# Nanobody edits against ribosomal protein uL29

The target was large ribosomal subunit protein uL29 from a Planctomycetota bacterium.

Target sequence: MKIDEIDSKTDSELAYDLGQMRKELFDLRFSAVAGSSSNTAQIKVIRRSIARVHTVLHERRSGIHGKAPKQ

Starting nanobody, numbered sequentially along the chain: QVQLQESGGGLVQAGGSLRLSCAASGHTSSLSQMGWFRQAPGKEREFVGAIILLYDYTSYADSVKDRFTISRDNAKNTVYLEMNNLKPEDTAVYYCAATTGRGKYHFEEEDFDYWGQGTQVTVSS

All structures were computed rather than measured, as was every judgment that an edit strengthened, weakened or preserved binding.

## Step 1: Ser29Ala

The binder's Ser29, in CDR1, had no persistent contact with the target. With alanine there, the design was expected to be an equally good binder. Ala29 made no lasting contact either, and binder Tyr55 stopped packing against target Glu24. The starting design remained the current lead.

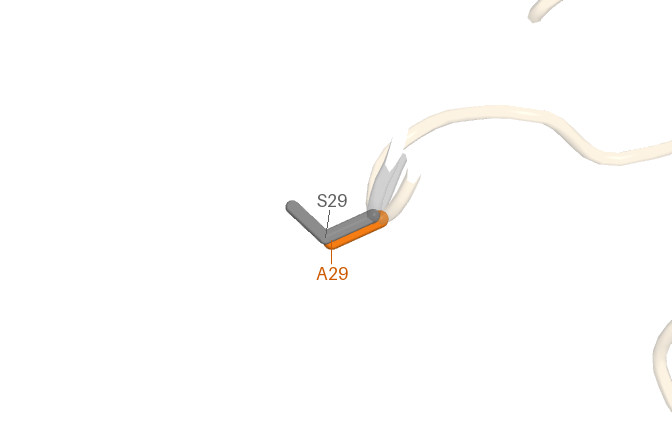
Ser29Ala, with the old side chain gray and the new one orange; target residues, blue in the close-ups, are too distant to appear here. The close-ups each come from a single predicted structure, whose polar contacts are dashed; only those that persist from model to model count as bonds in the text.

## Step 2: Tyr57Asp/Arg102Tyr/His106Arg

Tyr57, in CDR2, rested on target Ala41, Gln42 and Val45. In CDR3, Arg102 grazed target Glu24 and His106 had no stable contact. The variant was expected to be a much weaker binder and was dropped. It could not be placed reliably on the target. Aspartate may have suited the largely nonpolar patch poorly, but its effect was not isolated.

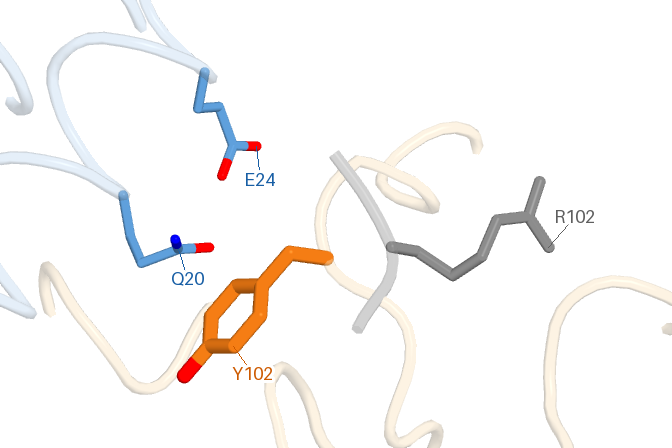
Arg102Tyr near target Gln20 and Glu24, with the variant overlaid on the earlier pose.

## Step 3: Ile52Phe/Tyr57Lys/Gly103Ser

Binder Ile52 only brushed target Gln42, Tyr57 covered the helical patch around that residue, and Gly103 made no lasting contact. A much weaker binder was predicted, so the current lead stayed. No dependable pose emerged. Losing the tyrosine ring was again a possible cause, as was crowding by phenylalanine.

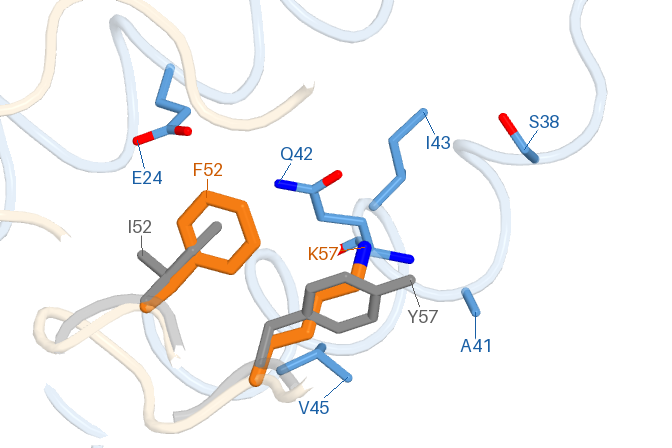
Tyr57Lys and Ile52Phe near target Ala41, Gln42 and Val45, overlaid on the earlier pose.

## Step 4: Ile52Thr/Tyr55Trp/Thr99Arg

Tyr55, in CDR2, lay against target Met21, Glu24 and Ile46 and hydrogen-bonded to Glu24 and Gln42. Ile52 lightly touched Gln42, while Thr99 in CDR3 had no persistent partner. This combination was expected to be a stronger binder and became the current lead.

Trp55 kept the packing and the Gln42 hydrogen bond, gave up the bond to Glu24, and extended its packing to target Gln42 and Val45. Binder Leu54 left target Gln20 but gained backbone hydrogen bonds to target Met1 and Ser49. Thr52 and Arg99 were no more engaged than their predecessors. The larger ring plausibly filled the space between the target helices better, though no edit could be credited alone.

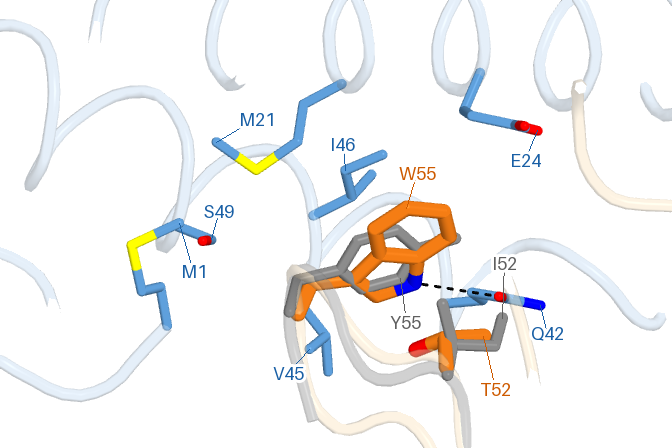
Tyr55Trp and Ile52Thr beside target Met21, Glu24, Gln42, Val45 and Ile46.

## Step 5: Leu54Lys/Tyr57Thr/Tyr105His

Besides its backbone bonds, Leu54 packed against target Asp17 and Met21. Tyr57 still covered target Ala41, Gln42 and Val45, while Tyr105 in CDR3 hydrogen-bonded to target Glu24 and leaned on Leu28 and Gln42. The result was expected to be a far weaker binder and was set aside. Its placement was uncertain, perhaps because so much hydrophobic surface was removed at once.

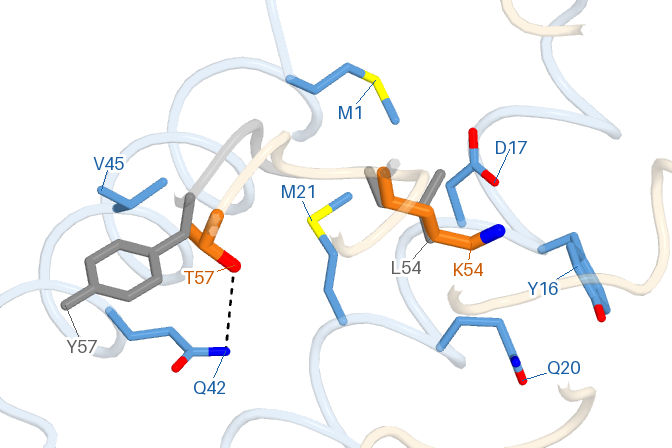
Leu54Lys and Tyr57Thr near target Asp17, Met21, Gln42 and Val45.

## Step 6: Trp55Tyr/Tyr57Ile/Arg102Phe

Trp55 and Tyr57 both packed on the target helix bearing Gln42 and Val45. Arg102 now lay along target Lys23 and Glu24 and formed a salt bridge with Asp27. Predicted binding was much weaker, and the edits were discarded. The model found no convincing pose. Tyr55 had been compatible with the starting interface, so losing the ring at 57 or the salt bridge may have contributed.

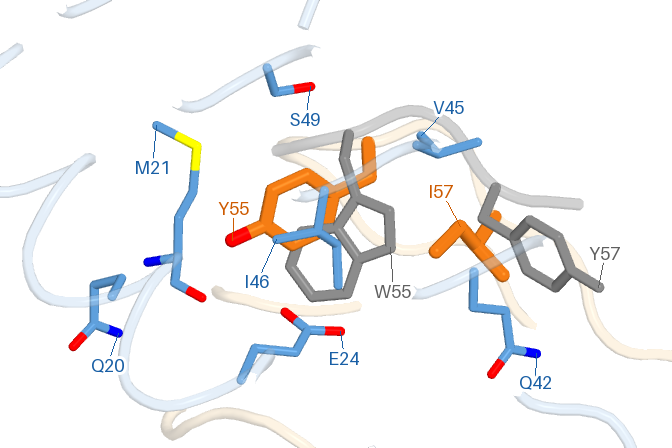
Trp55Tyr and Tyr57Ile near target Met21, Glu24, Gln42 and Val45.

## Step 7: Leu54Arg

Leu54 sat against target Asp17 and Met21, with its backbone bonded to Met1 and Ser49. Arginine was expected to make a much weaker binder and was not kept. The complex lost its well-defined arrangement. Despite the nearby acidic Asp17, this site seemed to need a compact hydrophobic group rather than a long, charged one.

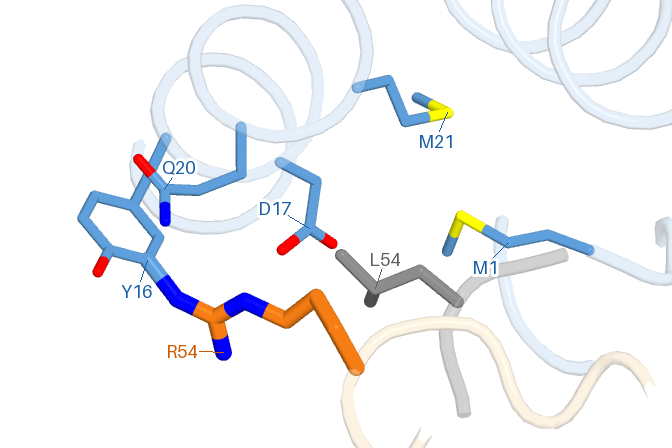
Leu54Arg near target Met1, Asp17, Gln20 and Met21.

## Step 8: Trp55Arg/Asp56Trp/Tyr105Met

Trp55 bridged target Met21 and Ile46, binder Asp56 sat near the like-charged target Glu5, and Tyr105 contacted target Glu24, Leu28 and Gln42. The current lead was retained, as the variant was expected to be a far weaker binder. No trustworthy pose was obtained. Any benefit from removing the charge repulsion may have been outweighed by losing the central tryptophan.

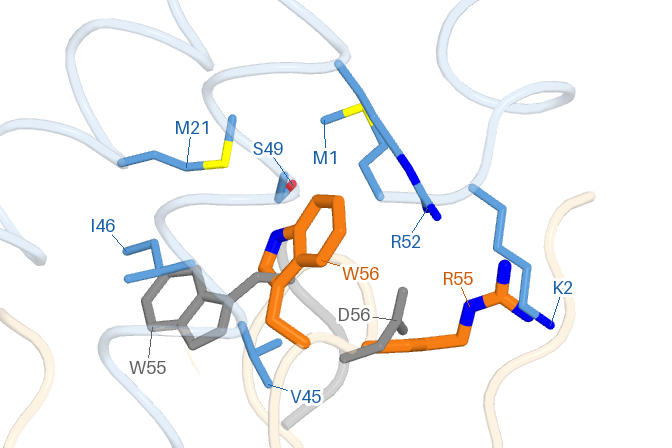
Trp55Arg and Asp56Trp near target Met1, Met21, Val45 and Ile46, overlaid on the earlier pose.

## Step 9: Trp55Thr

Trp55 contacted target Met21, Glu24, Gln42, Val45 and Ile46. With threonine, the design was expected to be a much weaker binder, and the edit was dropped. Its position on the target was unresolved. Threonine can hydrogen-bond, but it was probably too small to span the helices.

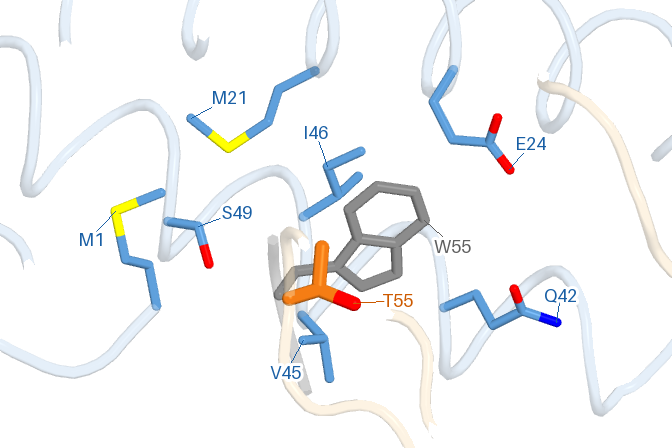
Trp55Thr near target Met21, Glu24, Gln42, Val45 and Ile46.

## Step 10: Ser32Ile

Ser32, in CDR1, had no lasting contact with the target. The isoleucine variant was expected to be a much stronger binder and took over as the current lead.

Ile32 packed against target Gln20 and Glu24, whose side chains offer nonpolar stems beneath their polar tips. Binder Arg99 gained a salt bridge to Glu24, and binder Arg102 shifted its packing from target Lys23 and Glu24 to Asp27. The added bulk likely filled a gap and helped settle CDR3 against the acidic helix face.

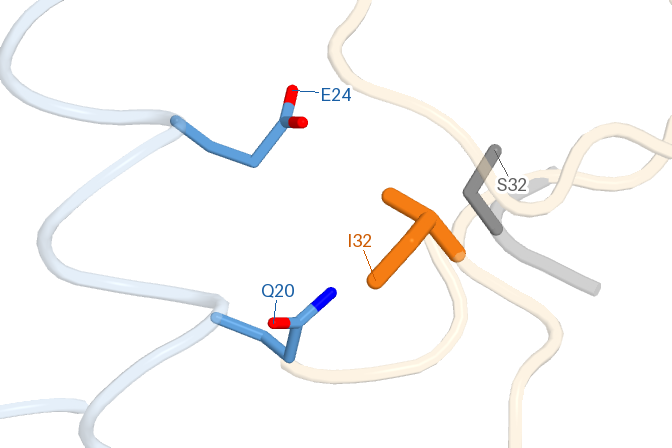
Ser32Ile beside target Gln20 and Glu24.

## Step 11: Trp55Phe

Trp55 packed against target Met21, Glu24, Val45 and Ile46 and hydrogen-bonded to Gln42. A far weaker binder was expected from phenylalanine, so tryptophan stayed.

Phe55 touched target Gln42, Val45 and Ile46 but lost Met21, Glu24 and the hydrogen bond. Binder Tyr105 gained packing on target Asp27, but the binder-to-target contacts from Ile32 to Gln20, Leu54 to Ser49 and Arg99 to Glu24 disappeared. An aromatic ring alone seemed insufficient, since both tyrosine and tryptophan had offered longer reach and a hydrogen-bonding group.

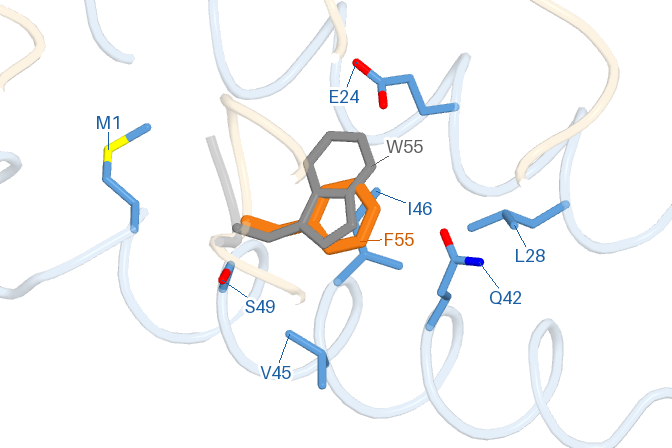
Trp55Phe near target Glu24, Gln42, Val45 and Ile46.

## Step 12: Leu54Ala

Leu54 met target Asp17 and Met21 with its side chain, and Met1 and Ser49 with its backbone. The alanine variant was expected to be a much weaker binder and was not carried forward. It had no reliable pose. Alanine retains the same backbone groups, suggesting that leucine's side-chain packing was needed to hold the loop in place.

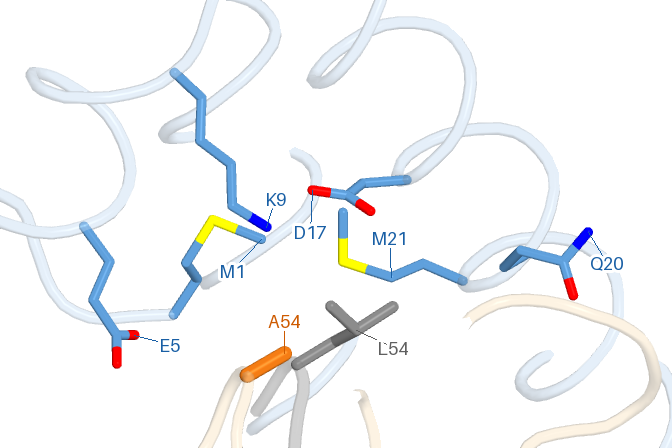
Leu54Ala near target Met1, Asp17, Gln20 and Met21.

## Step 13: Ser29Ala

In the current lead, binder Ser29 grazed target Tyr16. Here alanine was expected to give a stronger binder, and this variant became the current lead. Ala29 only brushed target Tyr16 and Asp17, which did little to explain the gain. The contrast with step 1 suggested that the edit's value depended on the intervening changes.

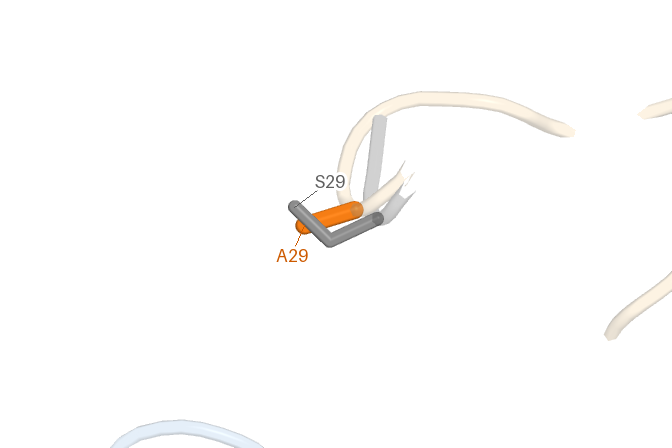
Ser29Ala, with no target residue near enough to be drawn.

## Step 14: Ala29Phe/Ser30Met/Tyr105Asn

Ala29 lightly touched target Tyr16 and Asp17, and binder Ser30 skimmed target Tyr16 and Gln20. Tyr105 hydrogen-bonded to target Glu24 and rested on Leu28. The variant was expected to be a comparable binder, leaving the current lead unchanged.

Phe29 packed against Tyr16, Met30 stayed marginal, and Asn105 traded the tyrosine's contacts for a hydrogen bond to target Ser31. Gains and losses may have cancelled, or these positions may simply have been tolerant.

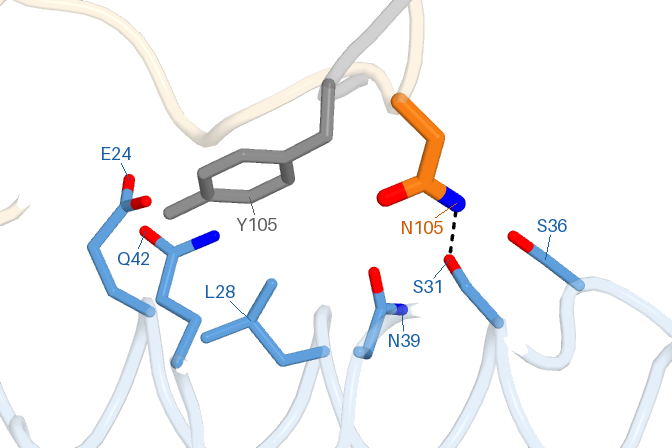
Tyr105Asn near target Glu24, Leu28 and Ser31.

## Step 15: Leu54Asp

Leu54 now packed against target Met1 as well as Asp17 and Met21, with its backbone bonds intact. Aspartate was expected to yield a far weaker binder and was discarded. No credible pose remained. The edit probably both removed hydrophobic packing and set a negative charge beside Asp17.

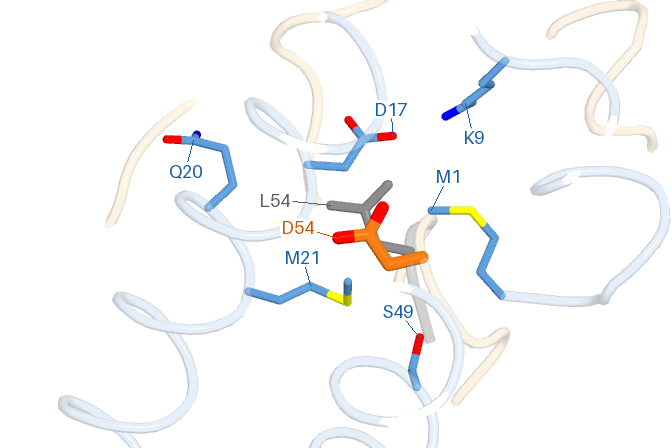
Leu54Asp near target Met1, Asp17 and Met21, overlaid on the earlier pose.

## Step 16: Leu54Val/Tyr57Arg/Tyr105Trp

Leu54 lay among target Met1, Asp17 and Met21, Tyr57 on Ala41, Gln42 and Val45, and Tyr105 against Glu24 and Leu28. This design was expected to be a much weaker binder, and the current lead stood. It could not be positioned with confidence. Valine's shorter reach or the loss of Tyr57 could have been responsible, but the edits were not separated.

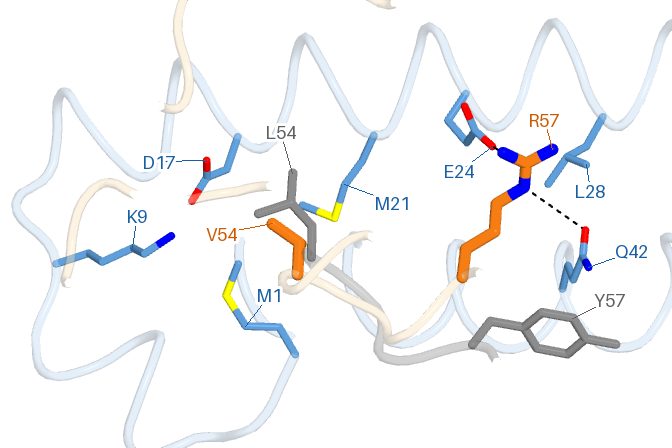
Leu54Val and Tyr57Arg near target Met1, Asp17, Met21 and Gln42.

## The final design

The best design overall carried Ser29Ala/Ser32Ile/Ile52Thr/Tyr55Trp/Thr99Arg. It was expected to be a much stronger binder than the starting nanobody, and its interface was modelled with confidence.

Final sequence: QVQLQESGGGLVQAGGSLRLSCAASGHTASLIQMGWFRQAPGKEREFVGAITLLWDYTSYADSVKDRFTISRDNAKNTVYLEMNNLKPEDTAVYYCAARTGRGKYHFEEEDFDYWGQGTQVTVSS

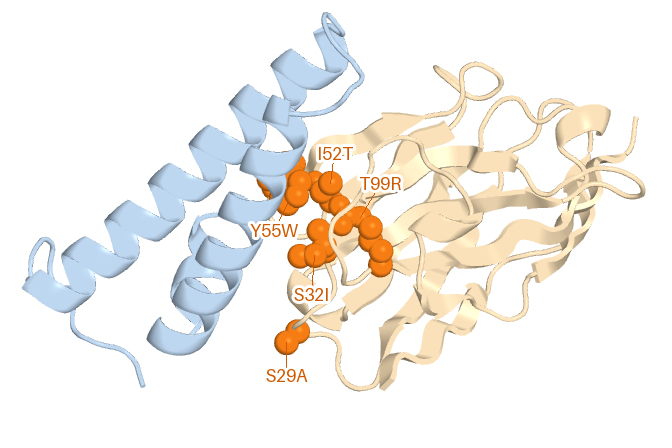
The final complex, with the target pale blue, the binder pale orange and side chains that differ from the start as orange spheres.

## What this target wants from a binder

The predictions favored a hydrophobic CDR2 core against the target's helices. Binder position 54 suited leucine, against target Met1, Asp17 and Met21. Position 55 suited a large aromatic able to hydrogen-bond to target Gln42, with tryptophan in the best design. Tyrosine was favored at 57, over target Ala41 and Val45, although it was only ever replaced alongside other edits.

Beside this core, isoleucine at 32 gave the largest predicted gain, packing on target Gln20 and Glu24. Acidic target residues were met by binder arginines: Arg99 with Glu24, Arg102 with Asp27, and framework Arg72 with Glu5, which binder Asn74 also hydrogen-bonded. These pairings were not tested individually. Binder positions 29, 30 and 105 appeared more flexible, with alanine preferred to serine at 29 only in the later background.

The predictions argued most clearly against shrinking or charging position 54, and against giving up the size or hydrogen-bonding ring at 55.